Scientist: The target is the uncharacterized FAD-binding protein C1783.01 from Schizosaccharomyces pombe: YGIFAAPILDVRVLTNPGAVKRTYNLCLDISKYPLLEGKDWKIGGSFGIMPPNSDAEVLHLAHLLKIPQHELYVTKVLRTNGGRWPTIWGEDKPRCLYTSLYHIFKWCSDFISKPPTKSLIRLLAEHTLNPVEKSVLLALSDFRQDESYCRICTQSCVTLPDILEAFPSCHPPVDHLISALPQLMPRWYSISNDPSLANKRLEMAFTVQEYHSPNGQSRTGICTGFLEDLALAFLKARHDGSLANKKFTVPMFRGVQQNPFAK

The starting antibody Fv, with heavy (HC) and light (LC) chains each numbered sequentially, is: VH: EVQLVQSGAEVKKPGESLRISCKGSGYTFTEYYMHWVRQAPGQGLEWMGGISPNSGGTGYNQKFKGRVTISADKSISTAYLQWSSLKASDTAMYYCARGYDLGYEQSWFDPWGQGTLVTVSS VL: AIQLTQSPSSLSASVGDRVTITCSATQSLSYMHWYLQKPGQSPQLLIYLGSDRASGVPDRFSGSGSGTDFTLKISRVEAEDVGVYYCMQSLQYPWTFGQGTKVEIK

In silico complex, binder last:
């Protein structure tokens, strides 16, 4: 199934006074979600959300890669080798994609939620002109030892943009970079109501995931940060009476719940 | 018209218990948080804590945790602030306030109750 | 906890004067909320979400600022504006108020 843009019908703040973590309830309109005959929504079932990277993060990465802003939106033809490019489970055949660098960075590439892999760091090292910077990147990518990589990249929550800022002589080819980046993966959520009894409305709760960057700045998880930004904008628009002028949707798809007794 | 009406002034001795009330009208009580704010004589405002009337979930300023209990009865649209053992330092004006909560950093109070003066003296 | 410091602590103004009250926070905020407590009354909302006026609040009241520094302005003070003004933050529990600014009208 393709990704469905589910309209947000309601947002409730579930965070109690004094709580350390922020929690929200979303009510989504799934009345137009395409279902196969005999496959209906089930209470306790799951669904996936495809969280995009923020525009600010995409533009920042493009700046660090020295991609002119107008070139970011140019439609390109990309050939996939199957299974590596943005597909929703089951697409494994090579094909041509007609897309832009903006859409790839926005929807397809995970350059924020995970530290760069050693193989990605080696690609960066191969395209670094300064010998001192190159030697540091080669040391980080050394498969024979993990101490430096774990301490610097994993434990400090380092991202690709952080490395590009720290190593200004690093200029990787964008097409090689895209091939080396992990694909953005969906985040899975439980359905908290029975949508068949609730006029095809799906309810879910989420807690905002927070962590700190190497600079000590507070950052949110990609999916829960995206959902919170939508929730805050929805709540403000409803308070201001501007809700009808705005469109709030969550890109989602139905999960398949495996029955453990079906054997 | 949205109104918060608090119970009348109280004069108590140290060690006594007390429960004061705040009744909301003119709005759906369970759709808004209720907060309690203290003002000692001649002093500023201190947030004491709040409650979600719908869920019963509460939170407290650490300064007052264990000293007071906040509760609500949604069937009569009323919130409560309760002490099990008053101290002379509890002498203050106590306000309830309806909380708008539109998410992270988007919360404020409107309206406030008229206040309940609590005097604790030997 | 986030501490809010108002300046000045008190002031005396004539009707028609411009009054400026500042609120400085120990942490960066997106929004400040402002309340007025008139003599013998409970606090009332003036400004929420930094610059939005509460219902019935005259347009002579305005709020501005970001980061750690926020400002409430009264463009032309009137006799009814007497009282103590408080800023409040709702970024981090416990929510906190400034110490207050007493405004007197000559």
């Amino acid at each position: 199934y393709g990704i469905f843009a589910a309209p947000i019908l309601d947002v409730r703040v579930l965070t109690n006074p004094g709580a350390v973590k922020r929690t929200y309830n979303l009510c989504l309109d799934i009345s137009k979600y395409p279902l196969l005959e005999g496959k209906d929504w089930k209470i306790g079932g799951s669904f996936g959300i495809m969280p995009p990277n923020s525009d600010a993060e995409v533009l920042h990465l493009a700046h660090l890669l020295k991609i002119p802003q107008h070139e970011l939106y140019v439609t390109k033809v990309l050939r996939t080798n199957g299974g590596r490019w943005p597909t929703i489970w089951g697409e494994d055949k090579p094909r041509c994609l007609y897309t832009s660098l903006y859409h790839i960075f926005k929807w397809c590439s995970d350059f924020i939620s995970k530290p760069p892999t050693k193989s990605l760091i080696r690609l960066l090292a191969e395209h670094t002109l300064n010998p001192v910077e190159k030697s540091v990147l080669l040391a980080l990518s050394d498969f024979r030892q993990d101490e430096s990589y774990c301490r610097i990249c994993t434990q400090s929550c380092v991202t690709l943009p952080d490395i590009l800022e720290a190593f200004p002589s690093c200029h990787p080819p964008v097409d090689h970079l895209i091939s080396a980046l992990p694909q953005l993966m969906p985040r899975w959520y439980s359905i908290s109501n029975d949508p068949s009894l609730a006029n095809k409305r799906l309810e879910m709760a989420f807690t905002v995931q927070e962590y700190h960057s190497p600079n000590g700045q507070s950052r949110t998880g990609i999916c829960t940060g995206f959902l919170e930004d939508l929730a805050l904008a929805f709540l403000k628009a409803r308070h201001d009476g501007s809700l009808a002028n705005k469109k709030f949707t969550v890109p989602m798809f139905r999960g398949v719940q495996q029955n453990p007794f079906a054997k | 018209e949205v109104q918060l009406v608090q119970s009348g002034a109280e004069v108590k001795k140290p060690g006594e218990s007390l429960r004061i009330s705040c009744k909301g009208s003119g709005y759906t009580f369970t759709e808004y948080y209720m907060h309690w704010v203290r003002q000692a004589p001649g002093q500023g405002l201190e947030w004491m804590g709040g409650i979600s009337p719908n869920s019963g979930g509460t939170g407290y300023n650490q300064k007052f945790k264990g000293r007071v209990t906040i509760s609500a009865d949604k069937s009569i649209s009323t919130a409560y602030l309760q002490w099990s053992s008053l101290k002379a330092s509890d002498t203050a004006m106590y306000y309830c306030a309806r909380g708008y909560d539109l998410g992270y950093e988007q919360s404020w109070f409107d309206p406030w109750g008229q206040g309940t003066l609590v005097t604790v003296s030997s | 906890a986030i501490q809010l410091t108002q300046s000045p602590s008190s002031l005396s103004a004539s009707v028609g004067d411009r009054v400026t009250i500042t609120c400085s926070a120990t942490q960066s905020l997106s929004y400040m909320h402002w309340y007025l407590q008139k003599p013998g009354q409970s606090p009332q909302l003036l400004i929420y979400l930094g610059s939005d006026r509460a219902s019935g609040v005259p347009d002579r009241f305005s709020g501005s600022g970001s980061g750690t520094d926020f400002t409430l302005k009264i463009s032309r003070v009137e006799a009814e504006d007497v009282g103590v003004y408080y800023c409040m933050q709702s970024l981090q529990y416990p929510w906190t108020f400034g110490q207050g600014t007493k405004v007197e009208i000559k």

Every structure and effect on binding here is computed rather than measured.

Is the variant with HC G99S and L102M a gain, a loss or neutral for binding?

Colleague: A large predicted loss. In CDR-H3, G99 has no stable contact, while L102 rests against target L235 and H239. The variant cannot be placed reliably, so contacts offer no explanation.

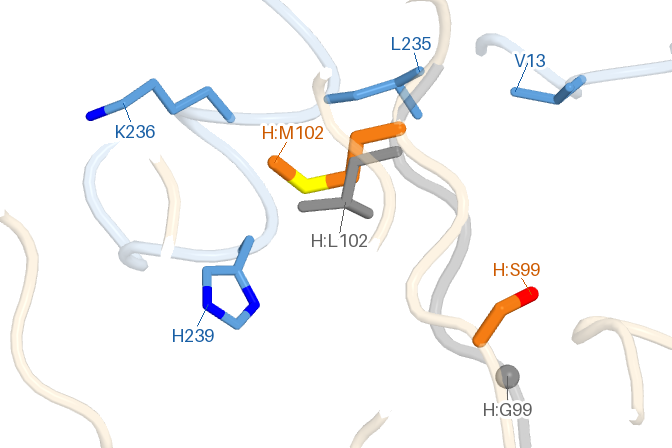
HC L102M and G99S near target V13, L235, K236 and H239, with old side chains gray, new ones orange and target residues blue. Only one of the repeated predictions is pictured each time, with dashes for its possible hydrogen bonds; the text counts only contacts that most of the models share.

Scientist: With HC G99S and E105G, is binding increased, decreased or unchanged?

Colleague: Probably decreased, in the prediction. Neither original CDR-H3 residue holds a steady contact, and the new pose is uncertain. Moving a glycine might change the loop's preferred shape.

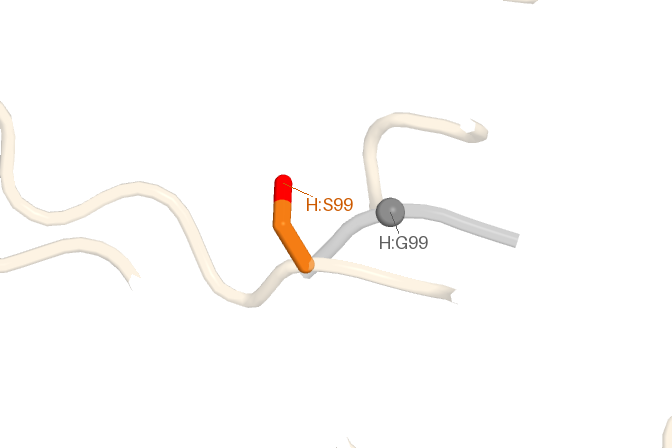
HC G99S, with no target residue close enough to draw.

Scientist: What do HC G99S and D101Y do to affinity?

Colleague: They slightly reduce predicted affinity. HC D101 only grazes target V13, whereas tyrosine lies against V13 and Y24 and hydrogen-bonds to Y24. But the pose shifts: despite new contacts elsewhere, HC L102 loses target H239, and HC Y104 loses Y24 and L232. The ring may cost more than it adds.

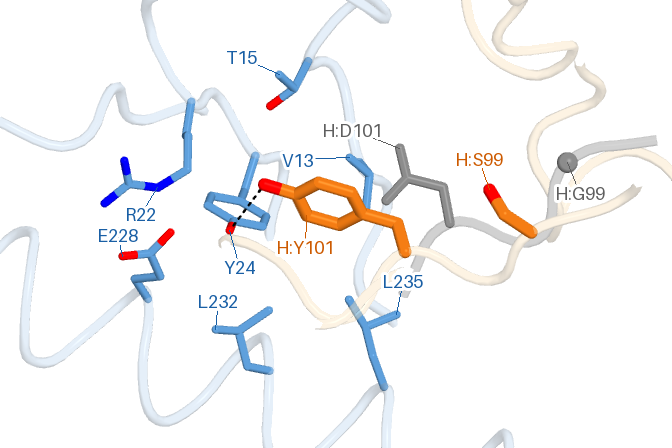
HC D101Y and G99S, with target residues including V13, Y24 and L232.

Scientist: Do HC G99S and Q106E make the antibody stick better?

Colleague: No, predicted binding is far worse. Q106 in CDR-H3 sits against target L232, where a charge could be unwelcome, but there is no dependable new pose to support that inference.

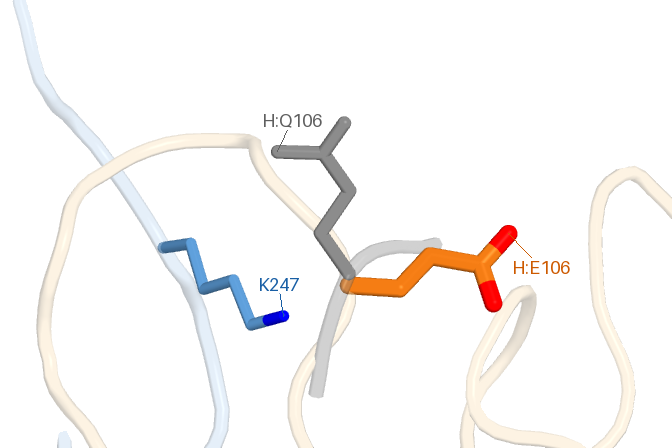
HC Q106E near target K247, with the old binder laid onto the new pose.

Scientist: Take HC T30D, G99S and Y100F with LC Q92R: gain, loss or neutral?

Colleague: A predicted gain, and all four enter the working design. In CDR-L3, Q92 has no steady partner, while arginine forms a salt bridge with target E210, albeit near the positive R22. HC F100 keeps the tyrosine's packing against target H239, and HC positions 30 and 99 remain without stable contacts. The bridge may help, but no mutation is isolated.

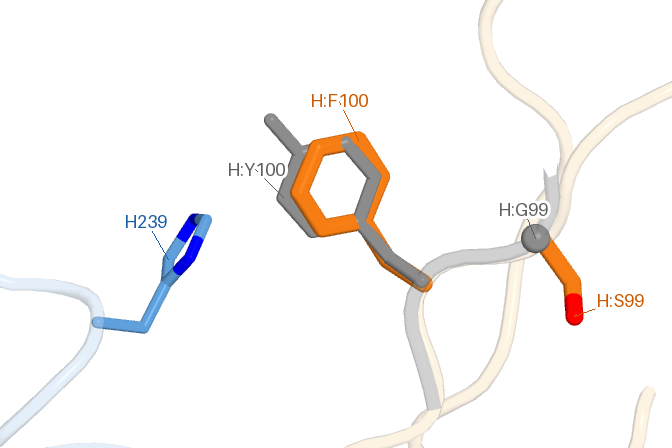
HC Y100F and G99S with target H239.

Scientist: How would you classify the effect of HC D30T, F100Y and S107N?

Colleague: Predicted binding decreases. Either ring at HC 100 meets target H239, and the other two positions have no regular partner before or after. Some contacts appear elsewhere, but HC Y33 and LC Y48 lose hydrogen bonds to target V13 and H239, respectively, and HC H35 leaves P17. The cost may be indirect.

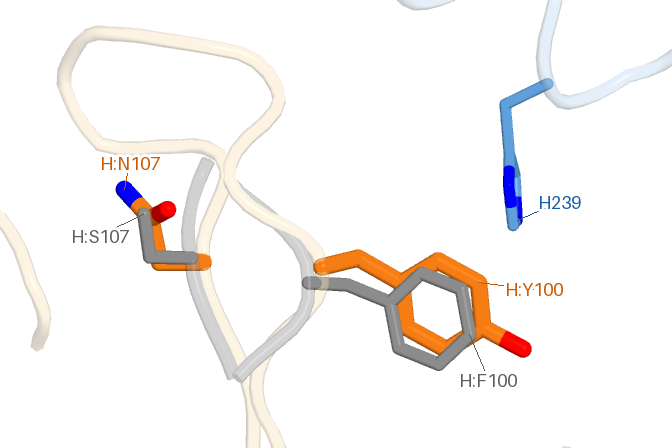
HC F100Y and S107N with target H239.

Scientist: What happens to affinity with HC Y104R and LC L91Y?

Colleague: It is predicted to fall sharply. Y104 in CDR-H3 lies against target R22 and L232, and its backbone hydrogen-bonds to Y24. Arginine gains salt bridges to target E228 and D229, but gives up L232 and Y24 and sits beside the like-charged R22. LC 91, in CDR-L3, makes no steady contact either way. HC H35 and G59 also lose target P17, so the bridges apparently fail to cover the losses.

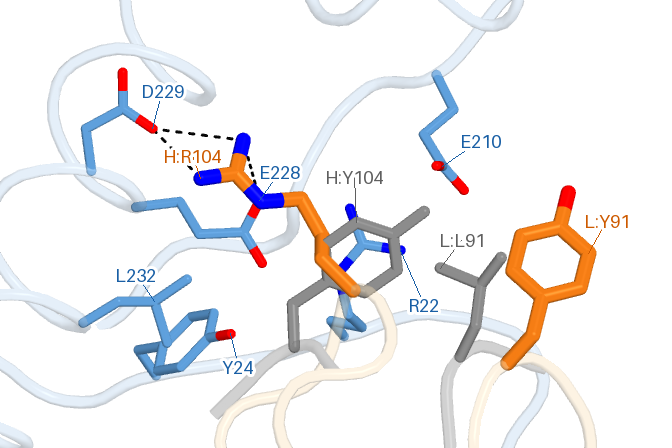
HC Y104R and LC L91Y, with target residues including R22, E228 and D229.

Scientist: Does HC Y104R alone improve binding?

Colleague: No, computed binding is much worse, and no trustworthy pose emerges. In this background, replacing the tyrosine is costly even without the LC mutation.

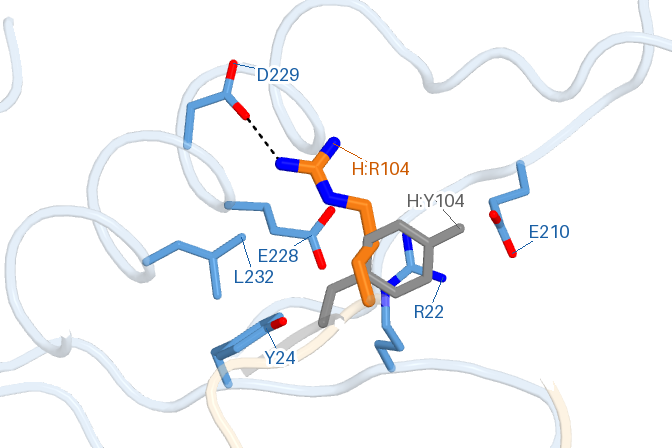
HC Y104R, with target residues including R22, Y24 and L232.

Scientist: Would you label HC D101N with Y104R a gain, a loss or neutral?

Colleague: A slight predicted gain, and both join the working design. HC N101 settles against target V13, which aspartate only brushes. HC R104 forms a salt bridge with target E228 while keeping the R22 and L232 packing and the backbone bond to Y24. Since Y104R alone fares badly, D101N rescues it, perhaps because a neutral amide beside valine lets the loop seat properly.

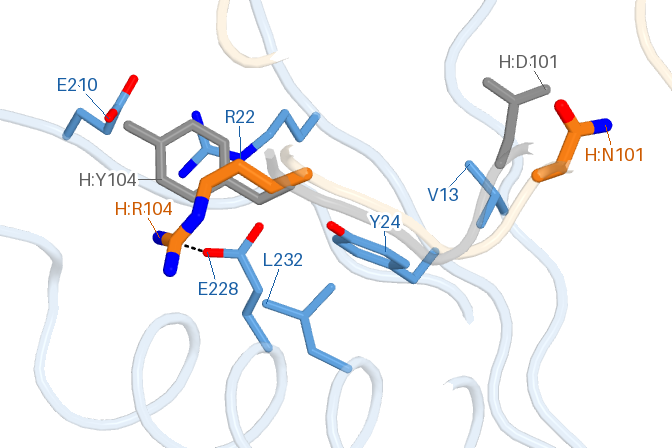
HC Y104R and D101N, with target residues including V13, R22, Y24, E228 and L232.

Scientist: Does LC L91Y now leave binding increased, decreased or unchanged?

Colleague: Greatly decreased, as modelled. Leucine has no steady contact, and tyrosine just skims target S218. HC F100 gains packing, but HC G59, N101 and L102 lose their respective contacts with target P17, V13 and H239. The larger side chain may disturb the overall fit.

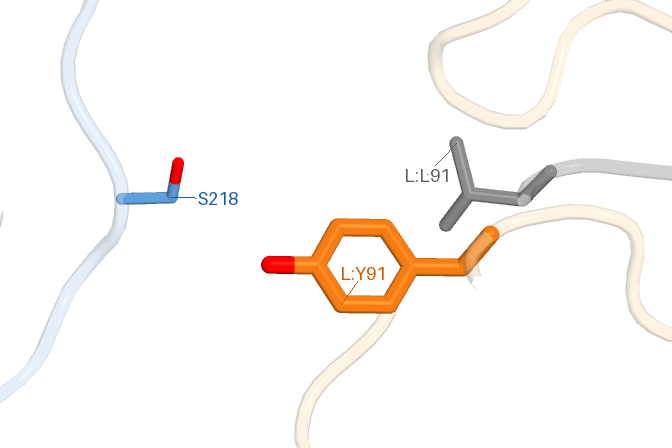
LC L91Y with target S218.

Scientist: What does pairing HC F100H with LC L91Y do to affinity?

Colleague: It raises predicted affinity, so the working design takes both. Histidine touches target H239 more lightly than phenylalanine does, and LC Y91 just reaches target R22, E210 and S218. The losses seen with L91Y alone are absent. The smaller, more polar ring may help accommodate the tyrosine, though these faint contacts do not explain the gain.

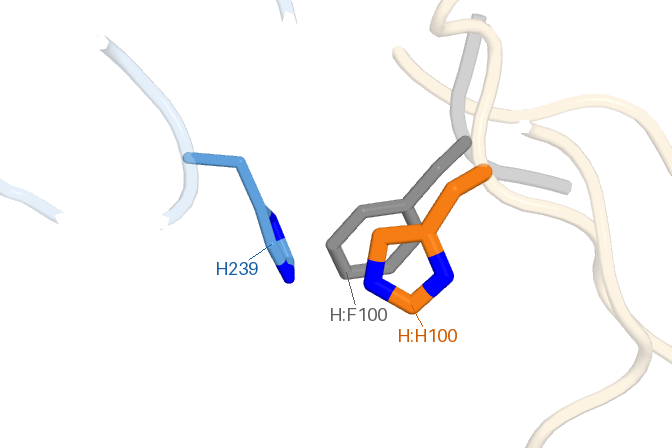
HC F100H with target H239.

Scientist: Does HC T58K make it stick better?

Colleague: No, predicted binding stays roughly where it is, and the mutation is left out. Either residue at this CDR-H2 position only grazes target P17. New contacts from HC Y33 to target V13 and HC W47 to P17 bring no clear benefit.

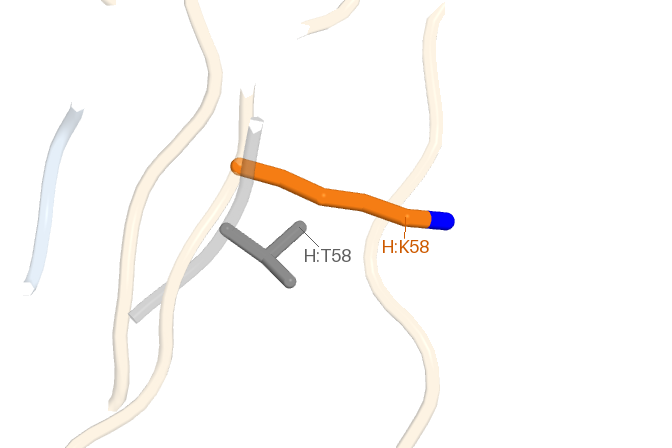
HC T58K, with no target residue near enough to show.

Scientist: Is HC S107N by itself a gain, a loss or neutral?

Colleague: Neutral in the prediction, so it is not kept. Neither side chain at this CDR-H3 position steadily engages the target, and an added hydrogen bond from LC R92 to target S218 makes no evident difference.

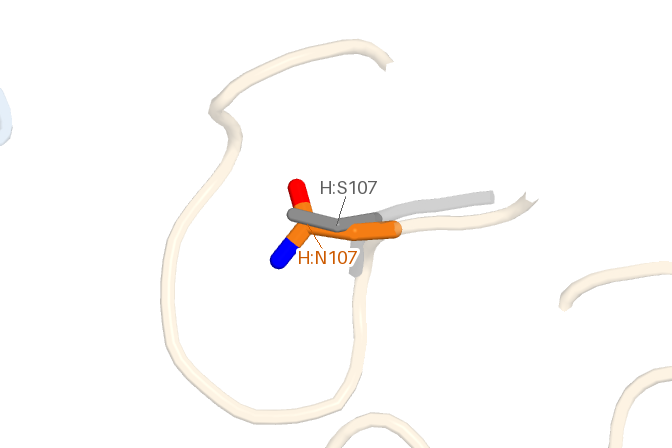
HC S107N, with no target residue in drawing range.

Scientist: How would you classify LC Q27R?

Colleague: Predicted binding is essentially unchanged, and the working design stands. In CDR-L1, arginine adds a hydrogen bond to target S218 that glutamine lacks. LC Y91 also bonds to target E210, but LC L49 loses target K236, so the changes may cancel.

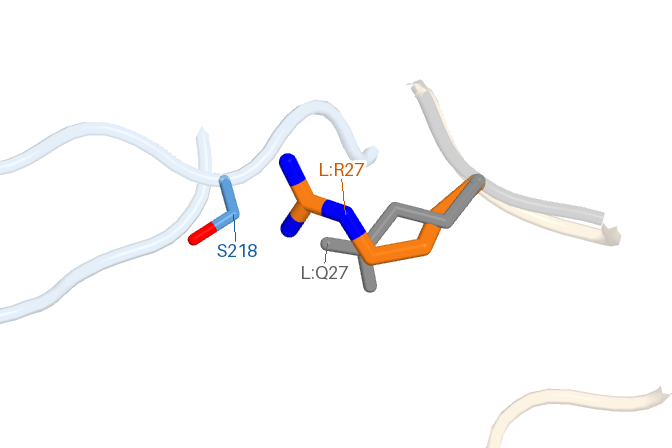
LC Q27R with target S218.

Scientist: What do HC Q62Y and S107N do to affinity?

Colleague: They raise predicted affinity slightly, and both are kept. S107N alone is neutral, which points to the framework mutation Q62Y or to the pairing. Neither position has a stable target contact before or after, so the cause is unclear.

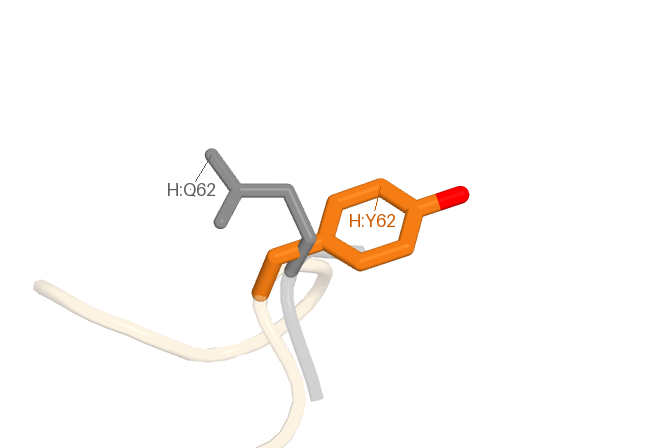
HC Q62Y, with no target residue close enough to draw.

Scientist: Does HC D30T with LC A54F and R92Q improve binding?

Colleague: No, modelled binding stays about level, and none is kept. HC 30 in CDR-H1 and LC 54 in CDR-L2 still lack steady contacts. LC Q92 gives up both the salt bridge to target E210 and the like-charge encounter with R22, which may offset each other.

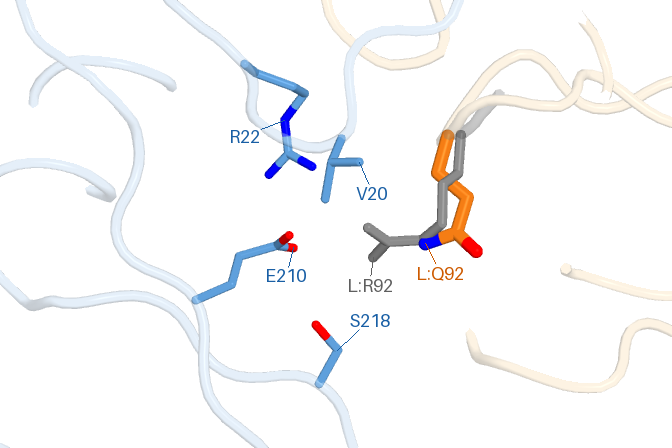
LC R92Q with target V20, R22, E210 and S218.

Scientist: Which design comes out best overall?

Colleague: The one carrying HC T30D, Q62Y, G99S, Y100H, D101N, Y104R and S107N with LC L91Y and Q92R. It has a confident pose and is predicted to bind far better than the start: VH: EVQLVQSGAEVKKPGESLRISCKGSGYTFDEYYMHWVRQAPGQGLEWMGGISPNSGGTGYNYKFKGRVTISADKSISTAYLQWSSLKASDTAMYYCARSHNLGREQNWFDPWGQGTLVTVSS VL: AIQLTQSPSSLSASVGDRVTITCSATQSLSYMHWYLQKPGQSPQLLIYLGSDRASGVPDRFSGSGSGTDFTLKISRVEAEDVGVYYCMQSYRYPWTFGQGTKVEIK

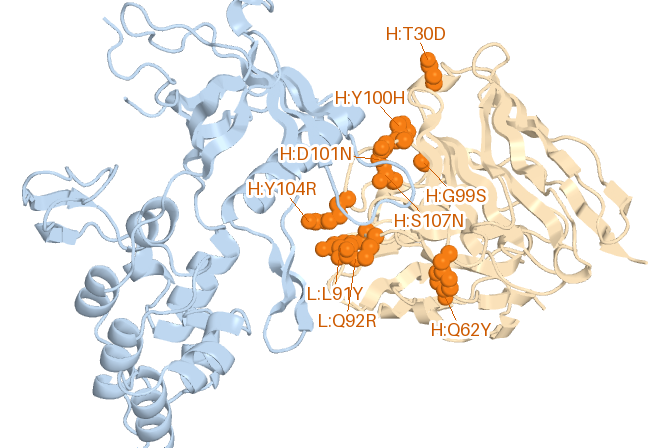
The final complex, with the target pale blue, the binder pale orange and mutated side chains as orange spheres.

Scientist: What does this target want from a binder?

Colleague: The predictions favor a CDR-H3 resting on the target's helical face: leucine at HC 102 against L235 and H239, rings at HC 100 and 108 against H239, and neutral glutamine at HC 106 against L232. Around it, tyrosines at HC 33 and LC 93 cover target P17, and LC L49 meets target K236.

They also favor mutations in pairs. Arginine at HC 104, bridging to target E228, pays off with neutral asparagine at HC 101 against V13, and tyrosine at LC 91 pays off with histidine at HC 100. Arginine at LC 92 reaches target E210 but appears dispensable.

They disfavor HC Y104R or LC L91Y without those partners, and new salt bridges or bulky rings that come at the expense of existing contacts with target P17, Y24, L232 and H239.